Designing a nanobody against ThiS

How does a binder grip a surface that is mostly nonpolar, yet dotted with polar groups that need partners once water is displaced? That is the problem posed by this site on the sulfur carrier protein ThiS from an uncultured Shewanella species. All structures and binding outcomes here are computed, not measured, and may be mistaken.

Target: MMNENNILEKMIYFNDKAVNIQAQFTLMQLLKQQSIDPLSVALVVNQGVVPRSLWQTQVCQNEDRIDVFTVVAGG

Starting nanobody: QVQLQESGGGLVQAGGSLRLSCKASGITFSPDIMTWYRQAPGKERELVALIASGDRTRTVDSVKGRFTISRDNVQNTVYLEMNNLKPEDTAVYYCNAVEDSSGGQYWGQGTQVTVSS

A model of the two together, with the target as the first chain:
Amino acid sequence: MMNENNILEKMIYFNDKAVNIQAQFTLMQLLKQQSIDPLSVALVVNQGVVPRSLWQTQVCQNEDRIDVFTVVAGG
Amino acid sequence: QVQLQESGGGLVQAGGSLRLSCKASGITFSPDIMTWYRQAPGKERELVALIASGDRTRTVDSVKGRFTISRDNVQNTVYLEMNNLKPEDTAVYYCNAVEDSSGGQYWGQGTQVTVSS
Repeated sequence: MMNENNILEKMIYFNDKAVNIQAQFTLMQLLKQQSIDPLSVALVVNQGVVPRSLWQTQVCQNEDRIDVFTVVAGG
Repeated sequence: QVQLQESGGGLVQAGGSLRLSCKASGITFSPDIMTWYRQAPGKERELVALIASGDRTRTVDSVKGRFTISRDNVQNTVYLEMNNLKPEDTAVYYCNAVEDSSGGQYWGQGTQVTVSS
């Protein structure tokens, strides 16, 4: 029998909490899953800030540590 | 040109305190997020603390309760107040600014912090 856990999920840490995600989730898809407005946040992955231009193409890796911070536009 | 200049590093005995400053110059915008990183000899650079709009902050567990990040948005300056310093805090501390609208990042040259036992 196939080991479905290896095919279906990765585990990442989102704001220090474990979250299961599909194997090919991008950072943008993760934000959607978490109901986070991508225009309102910045992302830090594994101690590096990830520019917004990469969010739709960068795939989450198993055990990635992803922190999200709210950013309010000036005004 | 955007430039970041760290200051406030130095030699301090364990248990002591230092306050680092990161002054941004050449900026015509307010940076959306500013971050302190550190790099100890022979180790990879690591995030220490960050601050975003609305004074939202994050510090790593190893410095939680000892380090406080803050921002003066009039002077475009970010501070890292470091208390109860330990020898393992010895590193070069770097300031980073992120412009989320363009994806641009800016780095300072670093300031040395040395904590003696």

Numbering runs sequentially along each chain, not by an antibody scheme. Initially, the binder's framework residues Y37 and L47 hydrogen-bond to target Q47, with L47 also against target V44. Binder R58 rests on target F69, and binder V98 on target V49. Each mutant is made from the incumbent, the best design so far, and compared with it. All mutations are in the binder.

1. Problem: G103 in CDR3 grazes target P51. Does predicted binding survive G103P intact? Solution: Yes, essentially intact. Proline reaches target L54, and binder A52 and D100 gain contacts, but these bring no net benefit. The incumbent stays.

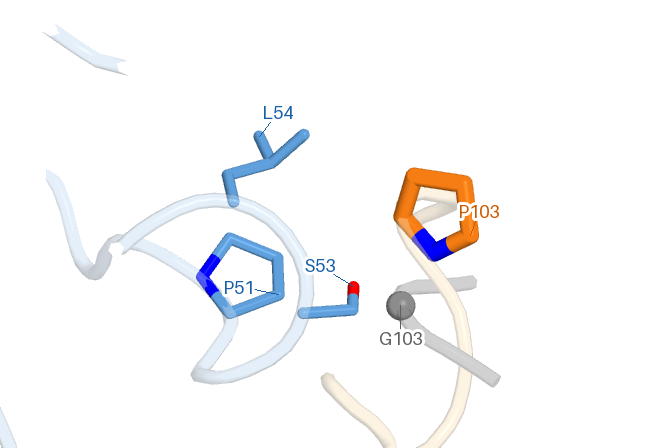
G103P near target P51, S53 and L54, with old side chains gray, new ones orange and target residues blue. The close-ups each come from a single predicted structure, whose polar contacts are dashed; a bond that most other predictions lack is treated as absent in the text.

2. Problem: A52 in CDR2 has no steady target contact. Would the A52S mutant be expected to outcompete the incumbent? Solution: Probably not; they look evenly matched. Serine touches target V71 and hydrogen-bonds to the target's T70 backbone, perhaps just repaying the cost of shedding water. It is not kept.

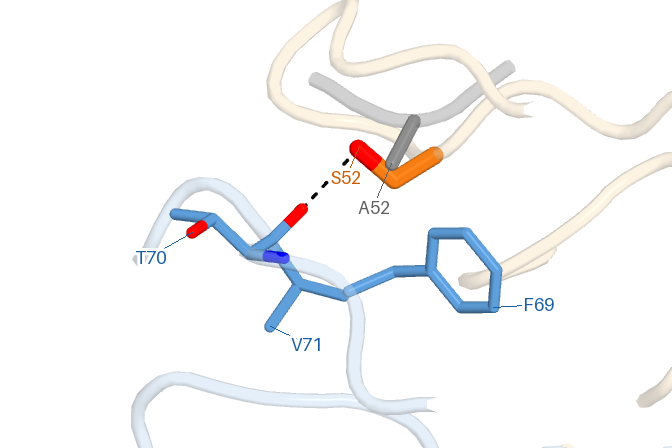
A52S near target F69, T70 and V71.

3. Problem: In CDR2, L50 brushes target V44 and F69, R56 has no steady partner, and R58 lies on F69. Do L50I, R56V and R58H together improve predicted binding? Solution: Yes, it goes up, and all three are kept. The pose shifts: I50 and H58 meet target F69, while V56 covers target V71 and V72. Binder A52 reaches target V71, and binder D100 engages target R52. Shedding arginines plausibly suits this nonpolar patch, though no single mutation can take credit.

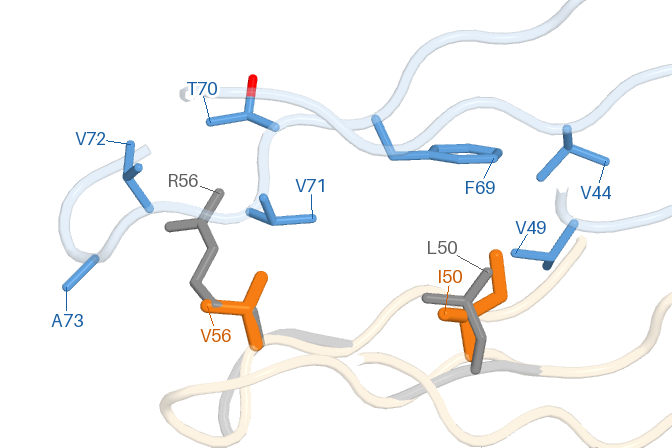
R56V and L50I near target V44, F69, V71 and V72.

4. Problem: S101 in CDR3 lightly touches target S53. What does S101P do to the modelled interaction? Solution: It loosens it, leaving no reliable pose. Proline restricts the backbone and removes its NH, which may distort the loop beside binder D100.

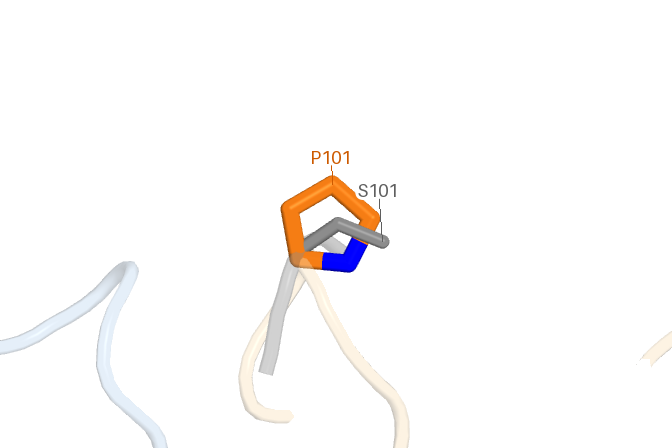
S101P, with no target residue close enough to draw.

5. Problem: I33 in CDR1 leans on target V49. Assuming I33V is introduced, is binding predicted to drop? Solution: No, it is predicted to stay level. Valine retains the contact, so the extra carbon seems dispensable. The incumbent keeps isoleucine.

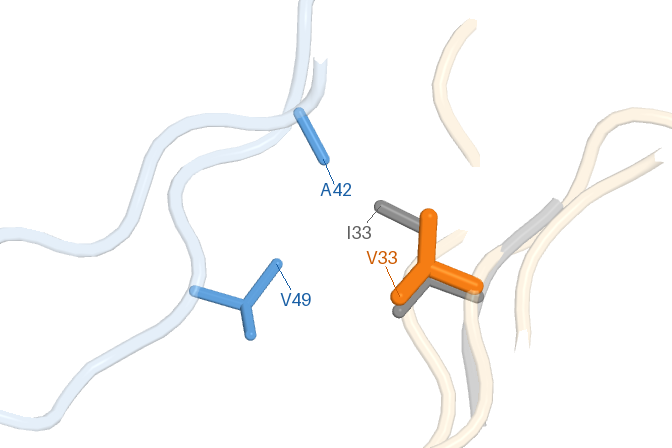
I33V near target A42 and V49.

6. Problem: I50 contacts target F69, and Q105 skims target V49 and P51. D100 forms a salt bridge with target R52 and hydrogen bonds with R52 and S53. Does predicted binding survive I50D, D100Y and Q105F together? Solution: No, it weakens sharply, and no convincing complex emerges. Placing a charge against phenylalanine and removing the salt bridge are both plausible causes, but this mutant cannot apportion blame.

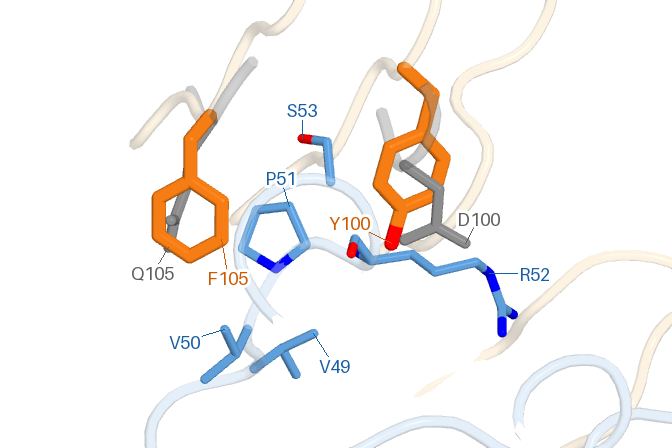
D100Y and Q105F near target V49, P51, R52 and S53.

7. Problem: V98 in CDR3 sits against target V49 and P51. Would the V98Y mutant be expected to outcompete the incumbent? Solution: No, it would probably lose badly. Its placement becomes uncertain, suggesting that a space suited to valine cannot hold an aromatic ring.

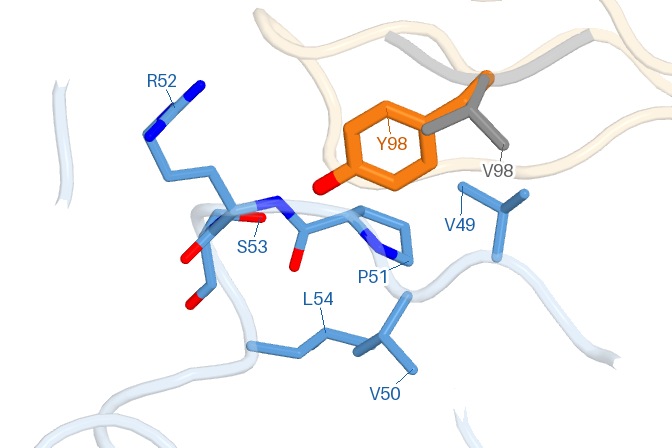
V98Y near target V49, P51 and R52.

8. Problem: T35 in CDR1 only just reaches target V49. Does T35F make the binder bind better in the prediction? Solution: No, it binds far worse, without a dependable pose. A light contact need not mean spare room, and phenylalanine probably crowds the interface.

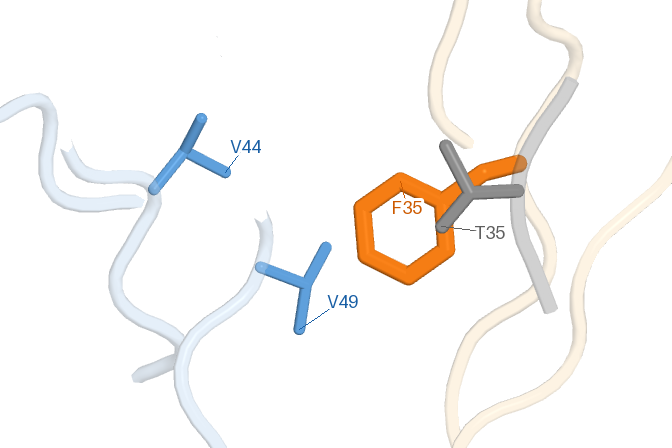
T35F near target V44 and V49.

9. Problem: I33 still rests against target V49. What does I33K do to the modelled interaction? Solution: Nothing notable; it holds. Lysine contacts target A42 instead, presumably through its carbon chain while its charge stays in water. Isoleucine remains.

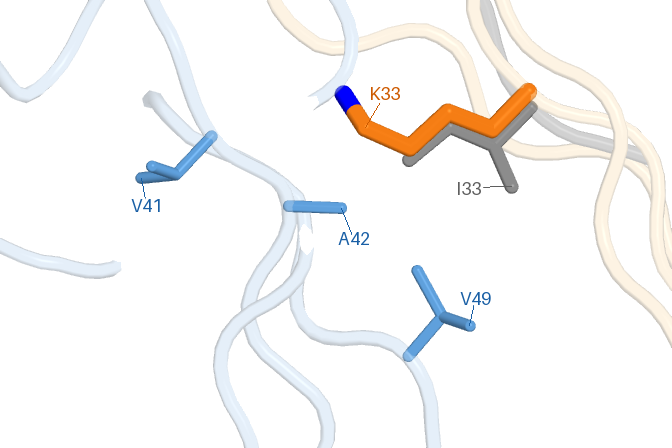
I33K near target V41, A42 and V49.

10. Problem: Since the pose shifted, A52 touches target V71. Assuming A52S is introduced now, is binding predicted to drop? Solution: No, it is predicted to rise, and serine is kept. It preserves the contact and hydrogen-bonds to the target backbone at V71, rather than T70 as in mutant 2. The new pose may position the same hydroxyl more favorably.

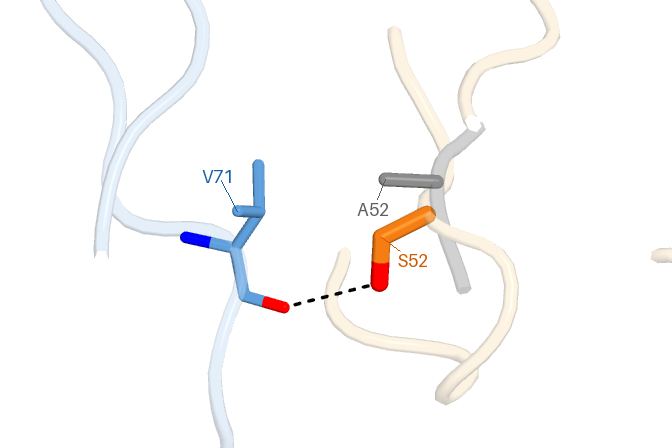
A52S beside target V71.

11. Problem: D100 pairs with target R52 and hydrogen-bonds to target S53. Does predicted binding survive D100G intact? Solution: No, it weakens drastically, and the pose becomes unreliable. Glycine removes the carboxylate and adds flexibility, so this single mutation suggests that aspartate anchors CDR3.

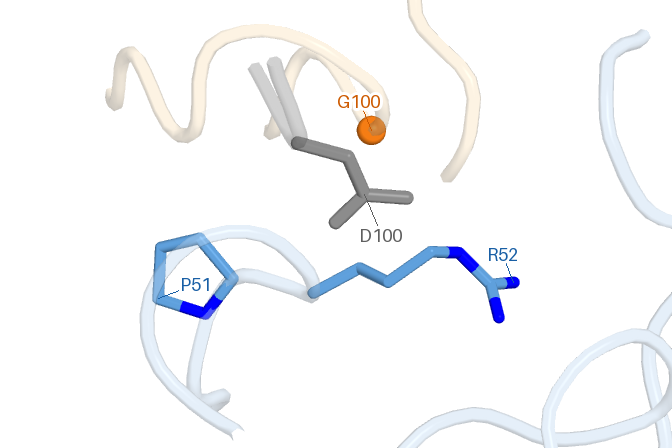
D100G near target P51 and R52.

12. Problem: S52 hydrogen-bonds to the target's V71 backbone, and V56 covers target V71, V72 and A73. Would a mutant with S52M and V56Y be expected to outcompete the incumbent? Solution: No, it would probably lose. M52 trades the serine's contacts for target A42, while Y56 covers the same residues as valine. Backbone bonds form with target V72 and G74, but binder Y37, L47 and D100 lose hydrogen bonds to target V49, Q47 and R52, respectively. The combined bulk may lever the binder away from established contacts.

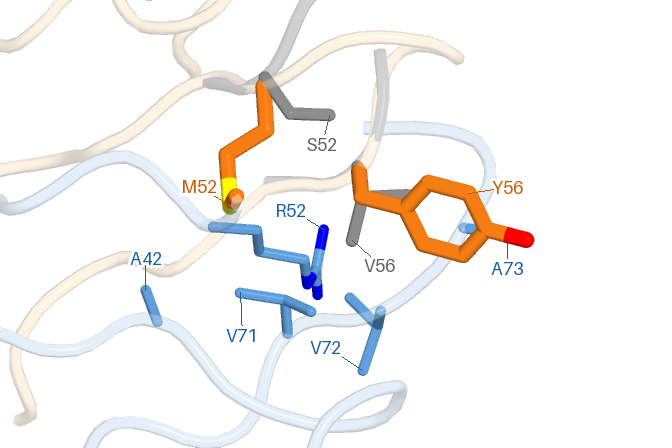
V56Y and S52M near target A42, V71, V72 and A73.

13. Problem: D55 in CDR2 has no steady partner, and E99 in CDR3 grazes target P51. Do D55G and E99F together improve predicted binding? Solution: Yes, it goes up, and both are kept. G55 remains out of steady contact and F99 still only grazes P51, so contacts do not explain the gain. Loop shape or reduced negative charge might.

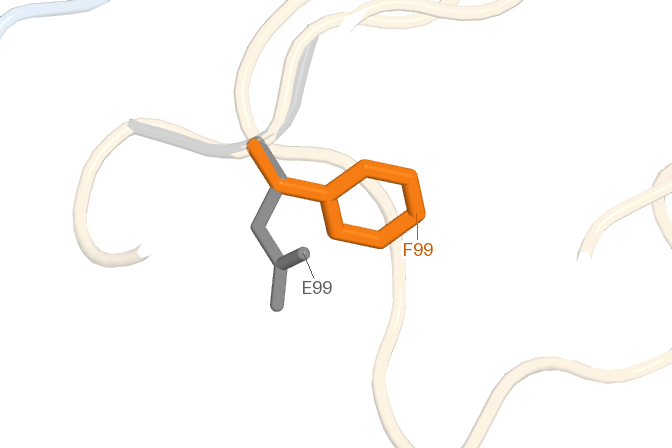
E99F, with no target residue close enough to draw.

14. Problem: S101 still makes only glancing contact with target S53. What does S101R do to the modelled interaction? Solution: Little; it holds, and serine stays. R101 forms a backbone hydrogen bond with S53. Tolerance of arginine but not proline suggests that backbone geometry matters most here.

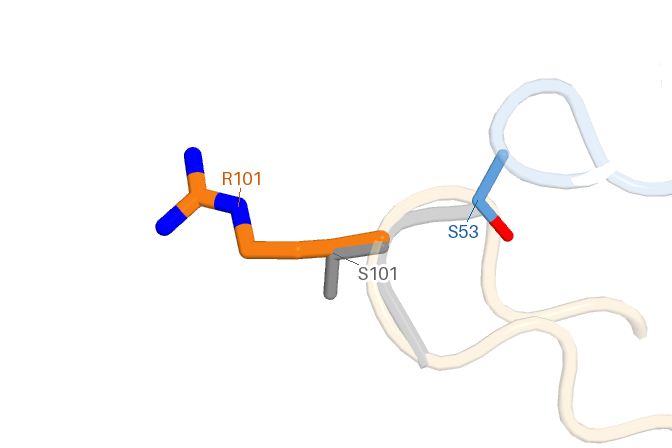
S101R beside target S53.

15. Problem: I33 now touches both target A42 and V49. Assuming I33Y is introduced, is binding predicted to drop? Solution: Yes, it is predicted to drop, even though tyrosine keeps those contacts, reaches target V71 and hydrogen-bonds to target R52. Since valine and lysine are tolerated, the rigid ring may be the difficulty.

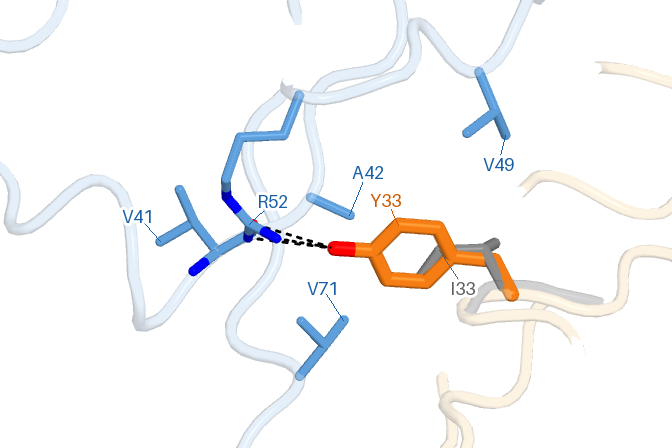
I33Y near target A42, V49, R52 and V71.

16. Problem: D100 retains its network with target R52 and S53. Does predicted binding survive D100E intact? Solution: No, it weakens. Glutamate reproduces the network, but binder I33 loses target A42. The extra methylene may nudge the partners apart, so charge alone seems insufficient.

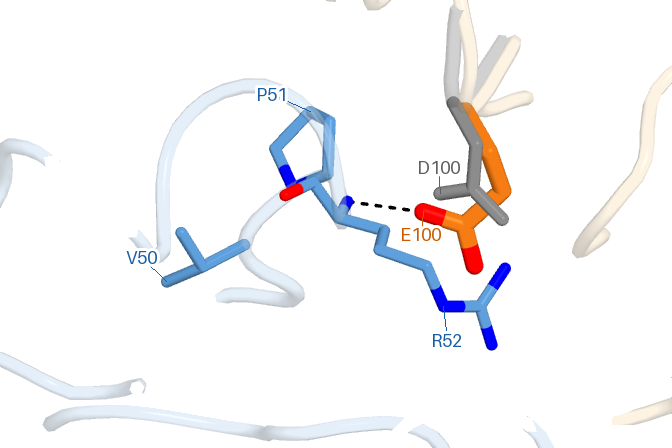
D100E near target V50, P51 and R52.

17. Problem: Q105 in CDR3 now hydrogen-bonds to the target's V49 backbone. Would the Q105I mutant be expected to outcompete the incumbent? Solution: Yes, plausibly it would, and it is kept. Isoleucine gives up that bond and nestles against target P51. Covering the nonpolar ring is probably worth more than a hydrogen bond that competes with water.

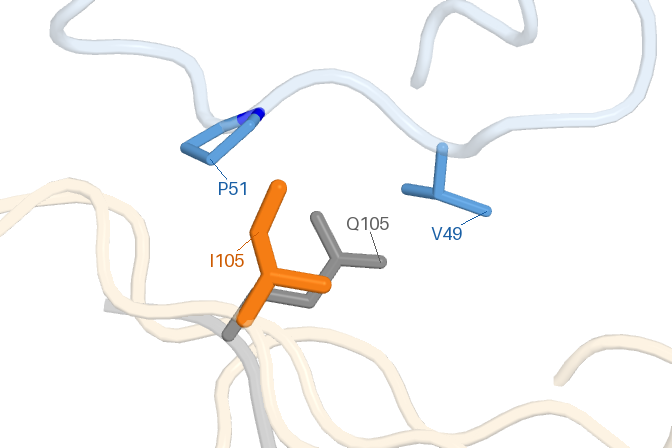
Q105I near target V49 and P51.

18. Problem: T57 in CDR2 has no lasting target contact. Does T57A make the binder bind better in the prediction? Solution: Yes, binding goes up, and alanine is kept. It makes no steady contact either, but neighboring H58 now hydrogen-bonds to the side chain and backbone of target T70. Trimming position 57 may let the histidine settle.

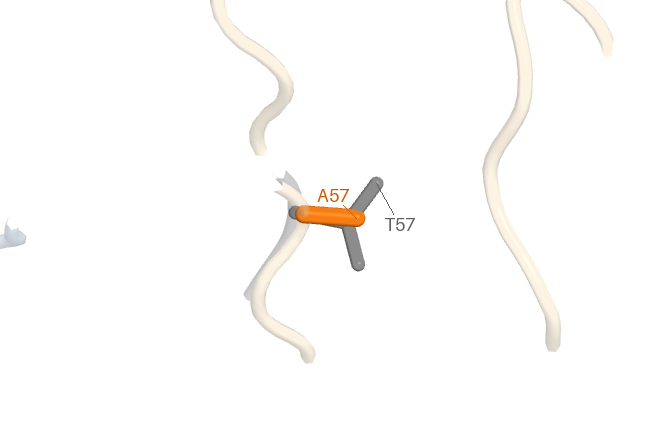
T57A, with no target residue close enough to draw.

The best design overall carries L50I, A52S, D55G, R56V, T57A, R58H, E99F and Q105I. It is predicted to bind far better than the starting nanobody, with a confidently modelled interface.

Final nanobody: QVQLQESGGGLVQAGGSLRLSCKASGITFSPDIMTWYRQAPGKERELVAIISSGGVAHTVDSVKGRFTISRDNVQNTVYLEMNNLKPEDTAVYYCNAVFDSSGGIYWGQGTQVTVSS

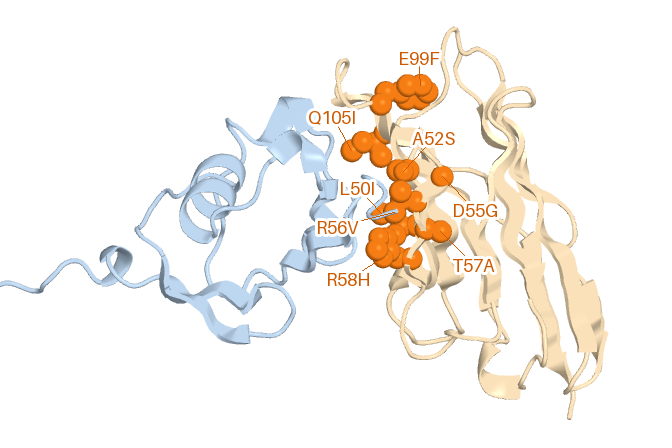
The final complex, with the target pale blue, the binder pale orange and side chains that differ from the start as orange spheres.

What, then, does this target want? The predictions favor nonaromatic, hydrophobic side chains over its nonpolar surface: binder I33 on target A42 and V49, I50 on F69, V56 on V71 and V72, V98 on V49 and P51, and I105 on P51. Among polar contacts, they favor aspartate at binder position 100, facing target R52 and S53, and histidine at 58, against target F69 and T70. Binder S52 fits beside target V71, although its hydrogen bond is absent from the final model. Framework Y37 and L47 hold target Q47 from start to finish, though neither is mutated to test its importance.

The predictions disfavor aromatic rings at binder positions 33, 35 and 98, combined bulk at 52 and 56, proline at 101, and either glycine or glutamate at 100. They reward close fit over added contacts, and even a residue that does not steadily touch the target, such as binder A57, can matter.